Q: The target is a VapC family toxin from a type II toxin-antitoxin system of Phascolarctobacterium: MKLLLDTHILLWAITNDQELTETTKELILCADNDIYFSIISVWEVQLKHLAHPKALPIDGEQFASYCKDSGFKCLPLNCKPIFLLKKLRRKQESAPHKDPFDRLLICQALDENMLFITHDHLLNDYDVANVVSV

The starting nanobody, numbered sequentially along its chain, is: QVQLVESGGGSAQPGGSLRLSCAVSGSTLPIYAMGWFRQAPGKQRELVARIKGIDGTTNYADSVKGRFTISRDNGWNTVYLQSNSLKPEDSAVYYCNVAESHLVRGVTSDYWGQGTQVTVSS

Computed backbone of the complex, before any changes:
């Protein structure tokens, strides 16, 4: 399966952090799965590092290098996922909290026929079939 | 090879302070934690303080909480231990520790410095 990992899961995976669940480890280590990291996640890490370097001490360049060393495939960004943002709908009665990086990642995964693997259960509030919360 | 160089050890009076530093070089894998351990004569090495590489979360031994503060620079090149309100029971050799871990490669490695002596007079 083609799996796009969210930014937090990628950060946990590259350092083998204890926040990484056993289910998520099994998905990452399964030989039949192709693991992807998006340029959007590289951008998110870079921005968070520049804003709060003590809270996130790696920058986007280190993050991308560690992802590649883990055998994760880089997913470049084109315009098509960006255009899909206007079609991305939430189910009624959903909580209002939204991360613009998460929304674009969902759209990129939709465009590429990937499952989007996320630690954030609130992302199940989107009216899409490709979000898997772990 | 990962190399760890401790400094800042020495003698102190009770209630005094010391600042330990550890310079880290040669790391080729992601660092998931940095920390300080100590070993007094006849005792096992014990955790003093640890800081996670990704989010800066800290963990302290109960015996040093409120007195010791671990910190690092932004580049993972140096880890510090600010040791305040020192007691004779804090006398030990203090070791810097760096933990590298890589999920997909299945590697977990700990690296240790040579140690620096902290002696608190009674």
């Amino acid at each position: 399966m083609k799996l796009l990992l969210d930014t937090h899961i990628l950060l946990w995976a590259i350092t083998n952090d204890q926040e990484l669940t056993e289910t998520t480890k099994e998905l990452i280590l399964c030989a039949d799965n192709d693991i992807y990291f998006s340029i959007i996640s590289v951008w998110e890490v870079q921005l968070k590092h520049l804003a709060h370097p003590k809270a996130l001490p790696i920058d986007g360049e280190q993050f991308a290098s560690y992802c590649k060393d883990s055998g994760f495939k880089c997913l470049p960004l084109n315009c098509k996922p960006i255009f899909l943002l206007k079609k991305l709908r939430r189910k009624q009665e959903s909580a209002p909290h939204k991360d613009p990086f998460d929304r674009l990642l969902i759209c990129q995964a939709l465009d590429e026929n990937m499952l989007f693997i996320t630690h954030d259960h609130l992302l199940n509030d989107y009216d899409v079939a490709n979000v898997v919360s772990v | 090879q990962v190399q760890l160089v401790e400094s800042g050890g020495g003698s102190a009076q009770p209630g005094g302070s010391l600042r330990l530093s550890c310079a880290v070089s040669g790391s080729t894998l992601p660092i998931y934690a940095m920390g300080w351990f100590r070993q007094a004569p006849g005792k096992q090495r014990e955790l003093v303080a640890r800081i996670k590489g990704i989010d800066g979360t800290t963990n302290y031994a109960d015996s040093v909480k409120g007195r010791f503060t671990i910190s690092r620079d932004n580049g993972w090149n140096t880890v510090y231990l600010q040791s305040n309100s020192l007691k004779p029971e804090d006398s030990a050799v203090y070791y810097c520790n760096v933990a590298e871990s890589h999920l997909v490669r299945g590697v977990t490695s700990d690296y240790w410095g040579q140690g620096t002596q902290v002696t608190v007079s009674s």

A: Every structure and binding outcome here comes from prediction, not measurement.

Q: If the binder's Leu103Ser is the only swap, does binding remain the same?

A: No, it is predicted to decrease. Leu103, in CDR3, nestles against the target's Ala13, Asn16, Lys25, Ile28 and Leu29. Serine yields no reliable pose and is probably too small and polar for this largely hydrophobic patch.

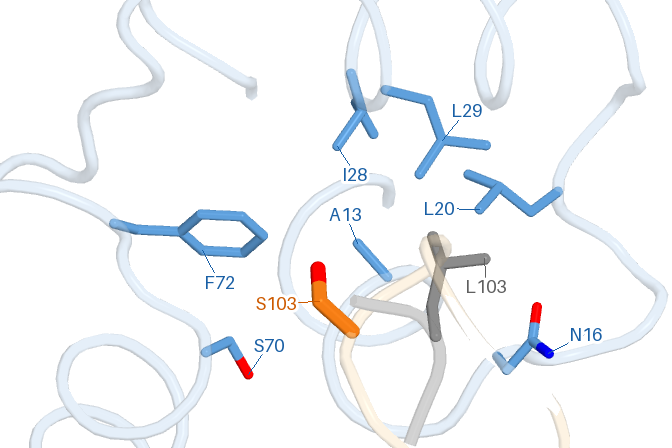
Leu103Ser, with the old side chain gray, the new one orange, and target residues including Ala13, Ile28 and Leu29 blue. Only one of the repeated predictions is pictured each time, with dashes for its possible hydrogen bonds; some don't hold up in repeat predictions, and the text doesn't count them.

Q: Would you expect His102Ile+Leu103Ala+Val104Leu to destabilise the complex?

A: Yes, it is likely destabilised. Besides Leu103's contacts, the original loop has His102 hydrogen-bonding to target Ser70, and Val104 touching target Ser70 and Phe72. The variant cannot be placed confidently, and no single swap can be blamed.

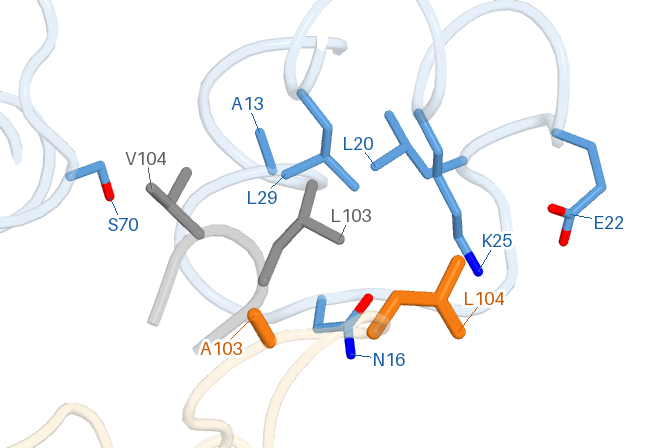
Leu103Ala+Val104Leu overlaid on the earlier pose, near target Ala13, Leu29 and Ser70.

Q: What is the net effect of Ala33Gly+Gly56Glu+Ala99Leu?

A: A predicted gain in binding, making this the current lead. Glu56 in CDR2 just brushes target Lys54, where glycine had no lasting contact; positions 33 and 99 have none before or after. Binder Pro30 trades target Tyr66 for Pro57, and binder Ile31 reaches target Ile14 and Thr15, while framework Arg72 and Trp76 lose some packing. The benefit may be indirect.

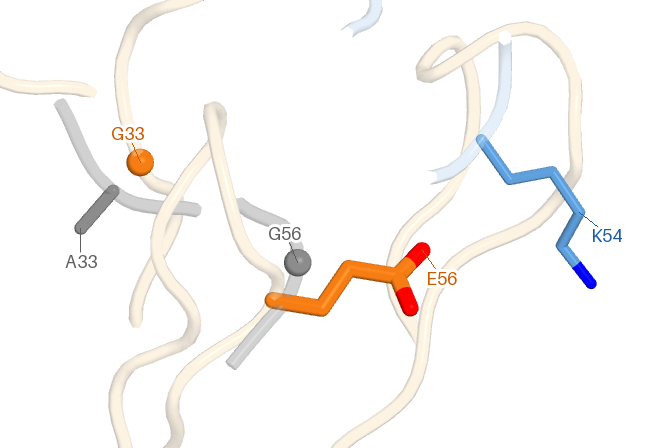
Gly56Glu+Ala33Gly, with target Lys54.

Q: What happens to binding with Val107Leu+Ser109Tyr?

A: It likely goes up, and both swaps are kept. Neither CDR3 position steadily touches the target in either version. Binder Pro30 moves from target Pro57 to Ile14, Thr15 and Tyr66, and binder Ile31 loses its new contacts. These shifts do not clearly explain the gain.

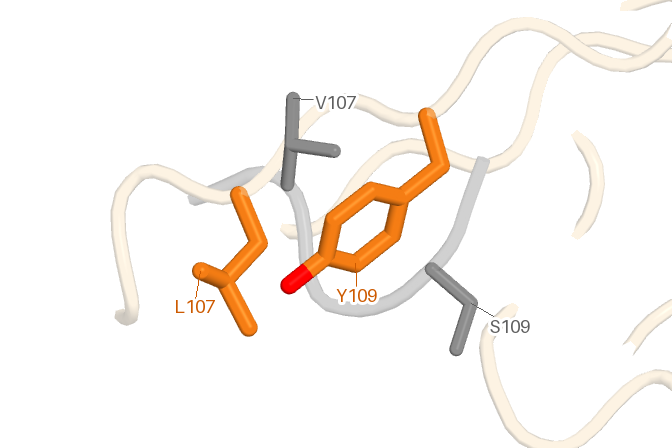
Val107Leu+Ser109Tyr, with no target residue close enough to show.

Q: With Tyr32Asp+Glu56Tyr+His102Tyr, does binding stay the same?

A: No, it is predicted to fall sharply. In the current lead, Tyr32 rests on target Asn16 and Asp17, Glu56 on target Lys54 and Ala55, and His102 on target Ser70. No dependable pose emerges afterwards. Repulsion between Asp32 and target Asp17 is one possibility, and crowding by the tyrosines another.

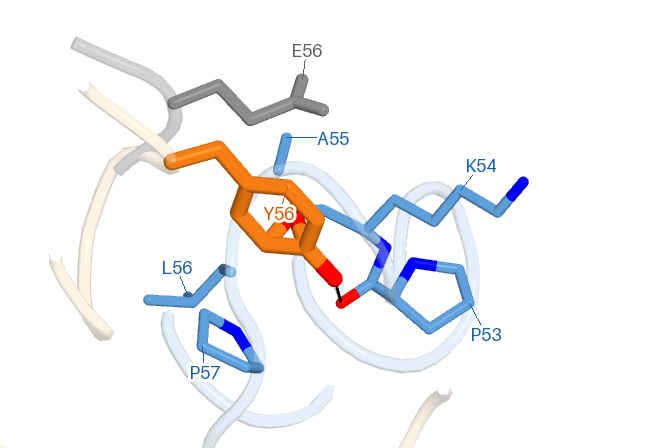
Glu56Tyr beside target Lys54, Ala55 and Pro57.

Q: Would you expect Tyr32Asn to destabilise the complex?

A: No, it is likely stabilised greatly, and this becomes the current lead. Where tyrosine leaned on target Asn16 and Asp17, this CDR1 asparagine hydrogen-bonds to the backbone of target Thr15 and Asn16. Its short, neutral amide seems well matched to those backbone groups. Binder Lys52 also gains packing against target Asp17 and Gln18, and binder Ile54 against target Leu56.

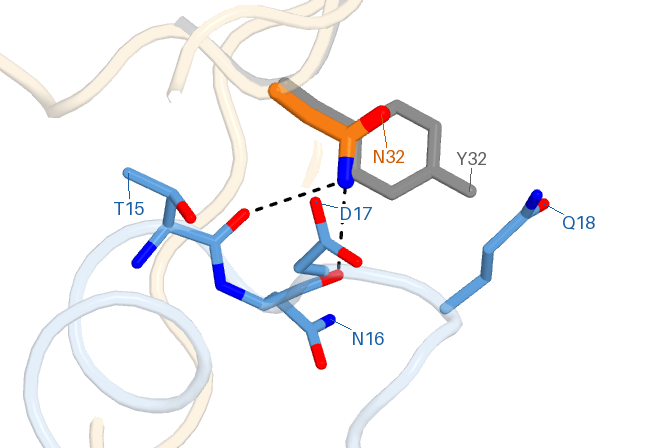
Tyr32Asn beside target Thr15, Asn16 and Asp17.

Q: What is the net effect of Gly53Pro+Leu103Val?

A: A large predicted loss in binding. Gly53 in CDR2 only grazes target Pro57, while Leu103 reaches target Asn16, Lys25, Ile28 and Leu29. The variant's placement is uncertain; proline might distort its loop, or valine might fall short.

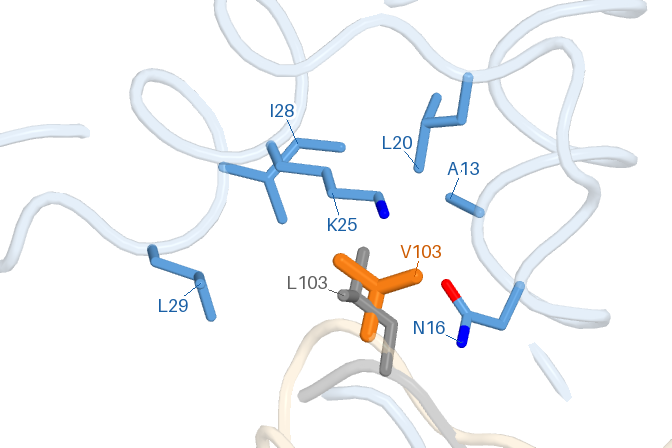
Leu103Val near target Lys25, Ile28 and Leu29.

Q: What happens to binding with His102Leu+Leu103Ile?

A: It likely drops steeply. Position 102 switches from target Ser70 to Ile14. Ile103 touches target Ala13, Asn16 and Lys25 but misses Ile28 and Leu29, and binder Ile54 loses target Leu56 and Ile58. Poorer hydrophobic packing in both loops may be responsible.

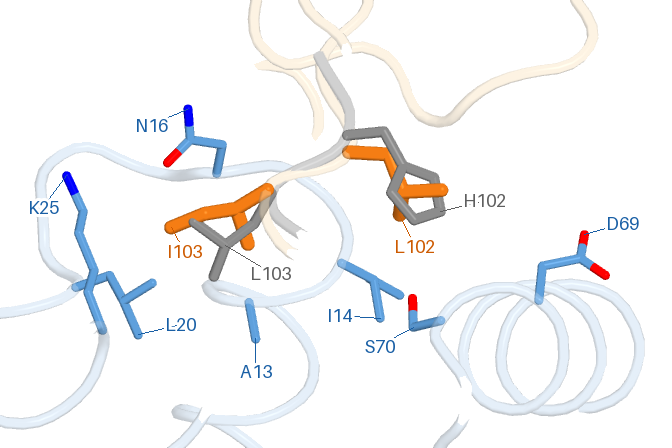
His102Leu+Leu103Ile among target Ile14, Lys25 and Ser70.

Q: If Lys52Arg+Gly53Tyr is the only difference from the current lead, is binding unchanged?

A: No, a large decrease is predicted. Arg52 preserves lysine's salt bridges to target Asp17 and Glu19, and Tyr53 presses more fully on target Pro57. However, binder Ile54 loses target Leu56, binder Trp76 loses target Thr15, and binder Arg72's backbone hydrogen bond to target Lys54 disappears. The added bulk may unseat these neighbours.

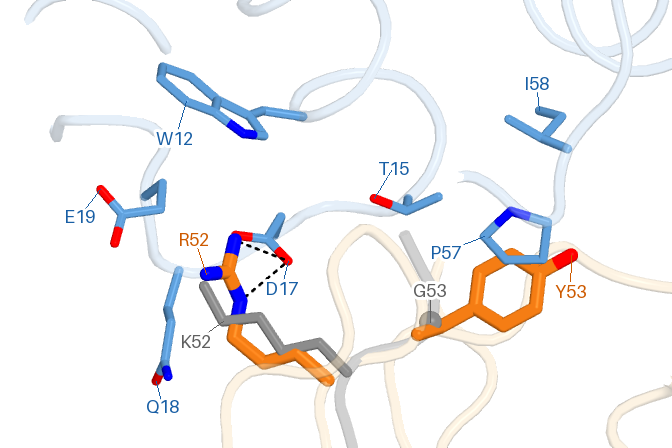
Lys52Arg+Gly53Tyr near target Asp17, Glu19 and Pro57.

Q: Would Gly53Glu alone destabilise the complex?

A: Yes, likely severely. Glutamate, like glycine, only skims target Pro57, but its surroundings rearrange. Binder Ile54 exchanges target Ile58 for Trp12 and Asp17, binder Asp55 gains a backbone hydrogen bond to target Ala55, and binder Arg72 loses its own to target Lys54. Glycine may permit a loop shape that side chains disturb.

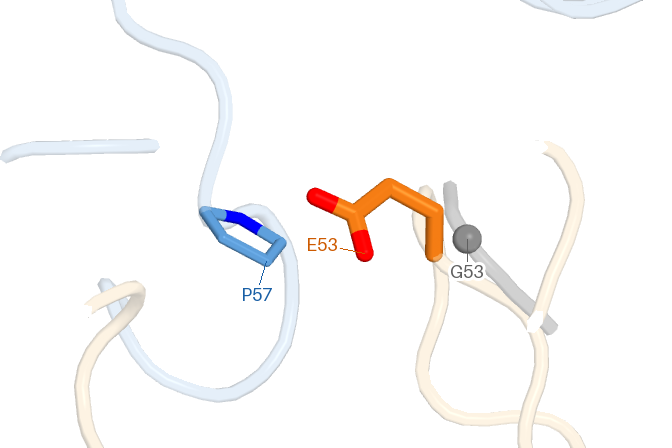
Gly53Glu beside target Pro57.

Q: What is the net effect of Ile31Thr+Ile54Val+Val104Ile?

A: A heavy loss in predicted binding. Position 31 still grazes target Thr15, and 104 still meets target Ser70 and Phe72. The shorter Val54 keeps target Leu11 and Thr15 but gives up Leu56 and Ile58, a plausible cause that this step does not isolate.

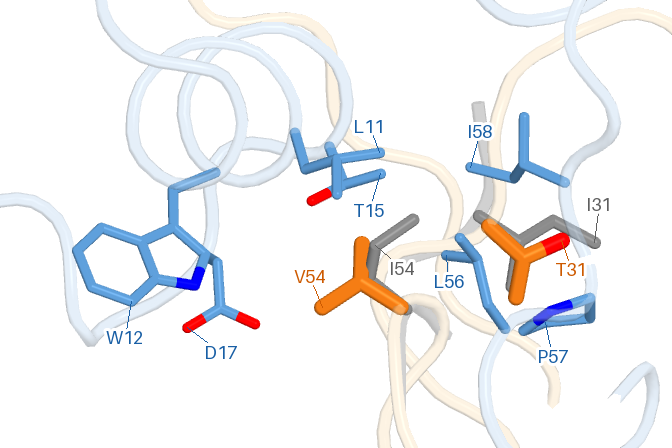
Ile31Thr+Ile54Val near target Leu11, Thr15 and Ile58.

Q: What happens to binding with Gly53Tyr+Asp55Ser?

A: It likely goes far down. Tyr53 reaches beyond glycine to lie on target Pro57 and Ile58. Ser55 removes a negative charge near target Asp17 and forms a backbone hydrogen bond with target Ala55. Yet binder Trp76 loses target Thr15 and Ile58, so the local gains may cost fit elsewhere.

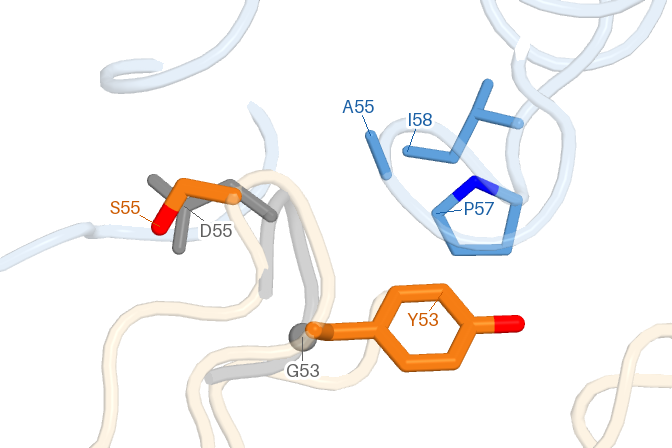
Gly53Tyr+Asp55Ser beside target Ala55, Pro57 and Ile58.

Q: With Leu103Ile alone, does binding remain the same?

A: No, it is expected to decrease. Of leucine's target partners, isoleucine retains only Lys25, and binder Val104 loses target Phe72. The two are isomers, so shape apparently matters beyond hydrophobicity. The loss is milder than with His102Leu included, suggesting that swap does additional harm.

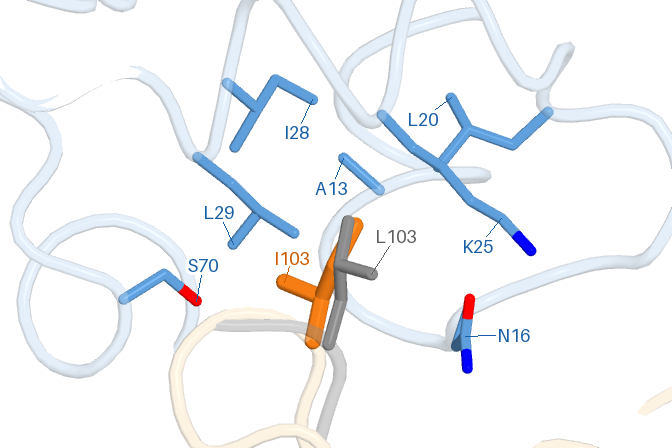
Leu103Ile near target Lys25, Ile28 and Leu29.

Q: Would you expect Leu103Arg to destabilise the complex?

A: Yes, strong destabilisation is predicted, with no trustworthy pose. A long, charged side chain probably suits target Ile28 and Leu29 much less than the leucine that sits against them.

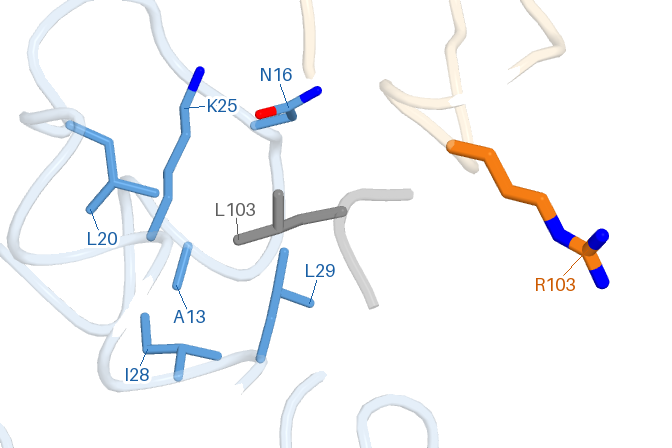
Leu103Arg overlaid on the earlier pose, near target Lys25, Ile28 and Leu29.

Q: What is the net effect of Ile54Tyr+Asp55Asn?

A: Essentially none is predicted, so the current lead stays. Tyr54 keeps target Leu11, trades Thr15, Leu56 and Ile58 for Trp12 and Asp17, and hydrogen-bonds to Trp12. Asn55 removes the like charge near target Asp17 and brushes Ala55 and Pro57. Gains and losses may cancel. Binder Arg72's backbone hydrogen bond vanishes here too, so its absence alone is unlikely to explain the earlier drops.

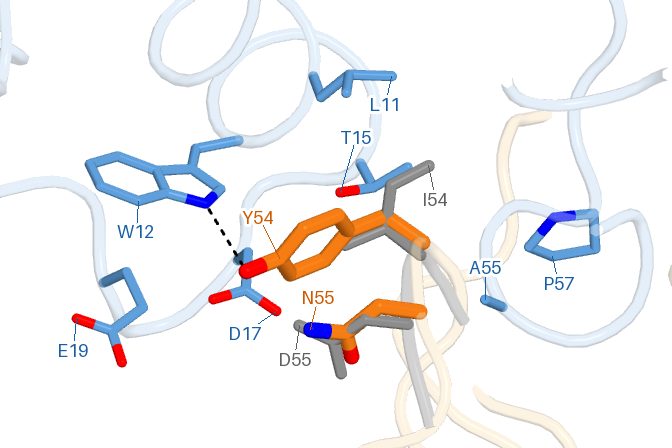
Ile54Tyr+Asp55Asn among target Leu11, Trp12 and Asp17.

Q: What happens to binding with Ile54Val+Val104Gly?

A: It likely falls a long way. Val54 retains only target Thr15, and Gly104 gives up valine's contacts with target Ser70 and Phe72. Both swaps remove hydrophobic surface, and either could contribute.

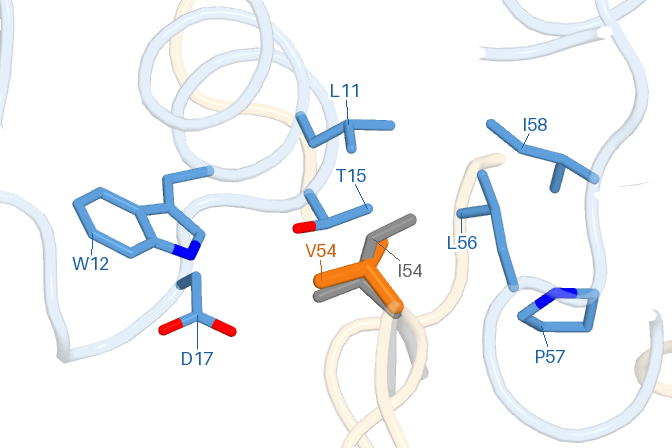
Ile54Val near target Leu11, Thr15 and Leu56.

Q: Does Gly53Ala+His102Lys leave binding the same?

A: No, it is predicted to weaken greatly. The current lead's Gly53 skims target Pro57 and its His102 lies against target Ser70. The variant has no convincing pose, so contacts cannot show which swap matters.

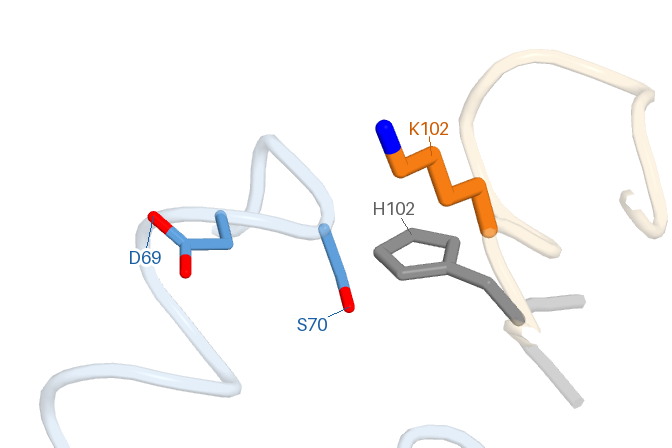
His102Lys beside target Asp69 and Ser70.

Q: Which design is best overall?

A: The one carrying Tyr32Asn+Ala33Gly+Gly56Glu+Ala99Leu+Val107Leu+Ser109Tyr, predicted to bind far better than the start, with a confidently modelled interface: QVQLVESGGGSAQPGGSLRLSCAVSGSTLPINGMGWFRQAPGKQRELVARIKGIDETTNYADSVKGRFTISRDNGWNTVYLQSNSLKPEDSAVYYCNVLESHLVRGLTYDYWGQGTQVTVSS

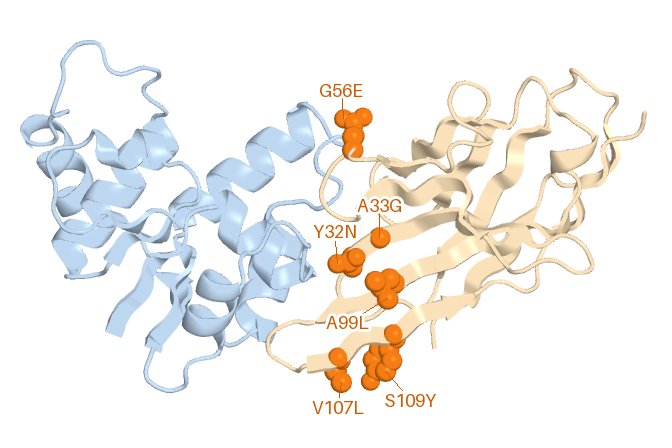
The final complex, with the target pale blue, the binder pale orange and changed side chains as orange spheres.

Q: What does this target want from a binder?

A: The predictions favor asparagine at binder position 32, bonding to the target's backbone, and leucine at 103, reaching target Ile28 and Leu29. Combined swaps suggest keeping histidine at 102, a hydrophobic residue at 104 against target Phe72, and something larger than valine at 54 against target Leu11.

The favored interface also pairs binder Lys52 with target Asp17 and Glu19, hydrogen-bonds binder Ser101 to target Asn16, and sets framework Arg72, Asn74 and Trp76 along the target's loop from Pro53 to Ile58.

The predictions argue against small, charged or differently branched residues at binder position 103, and against replacing binder Gly53: every variant that does so fares far worse, although only glutamate is tried alone.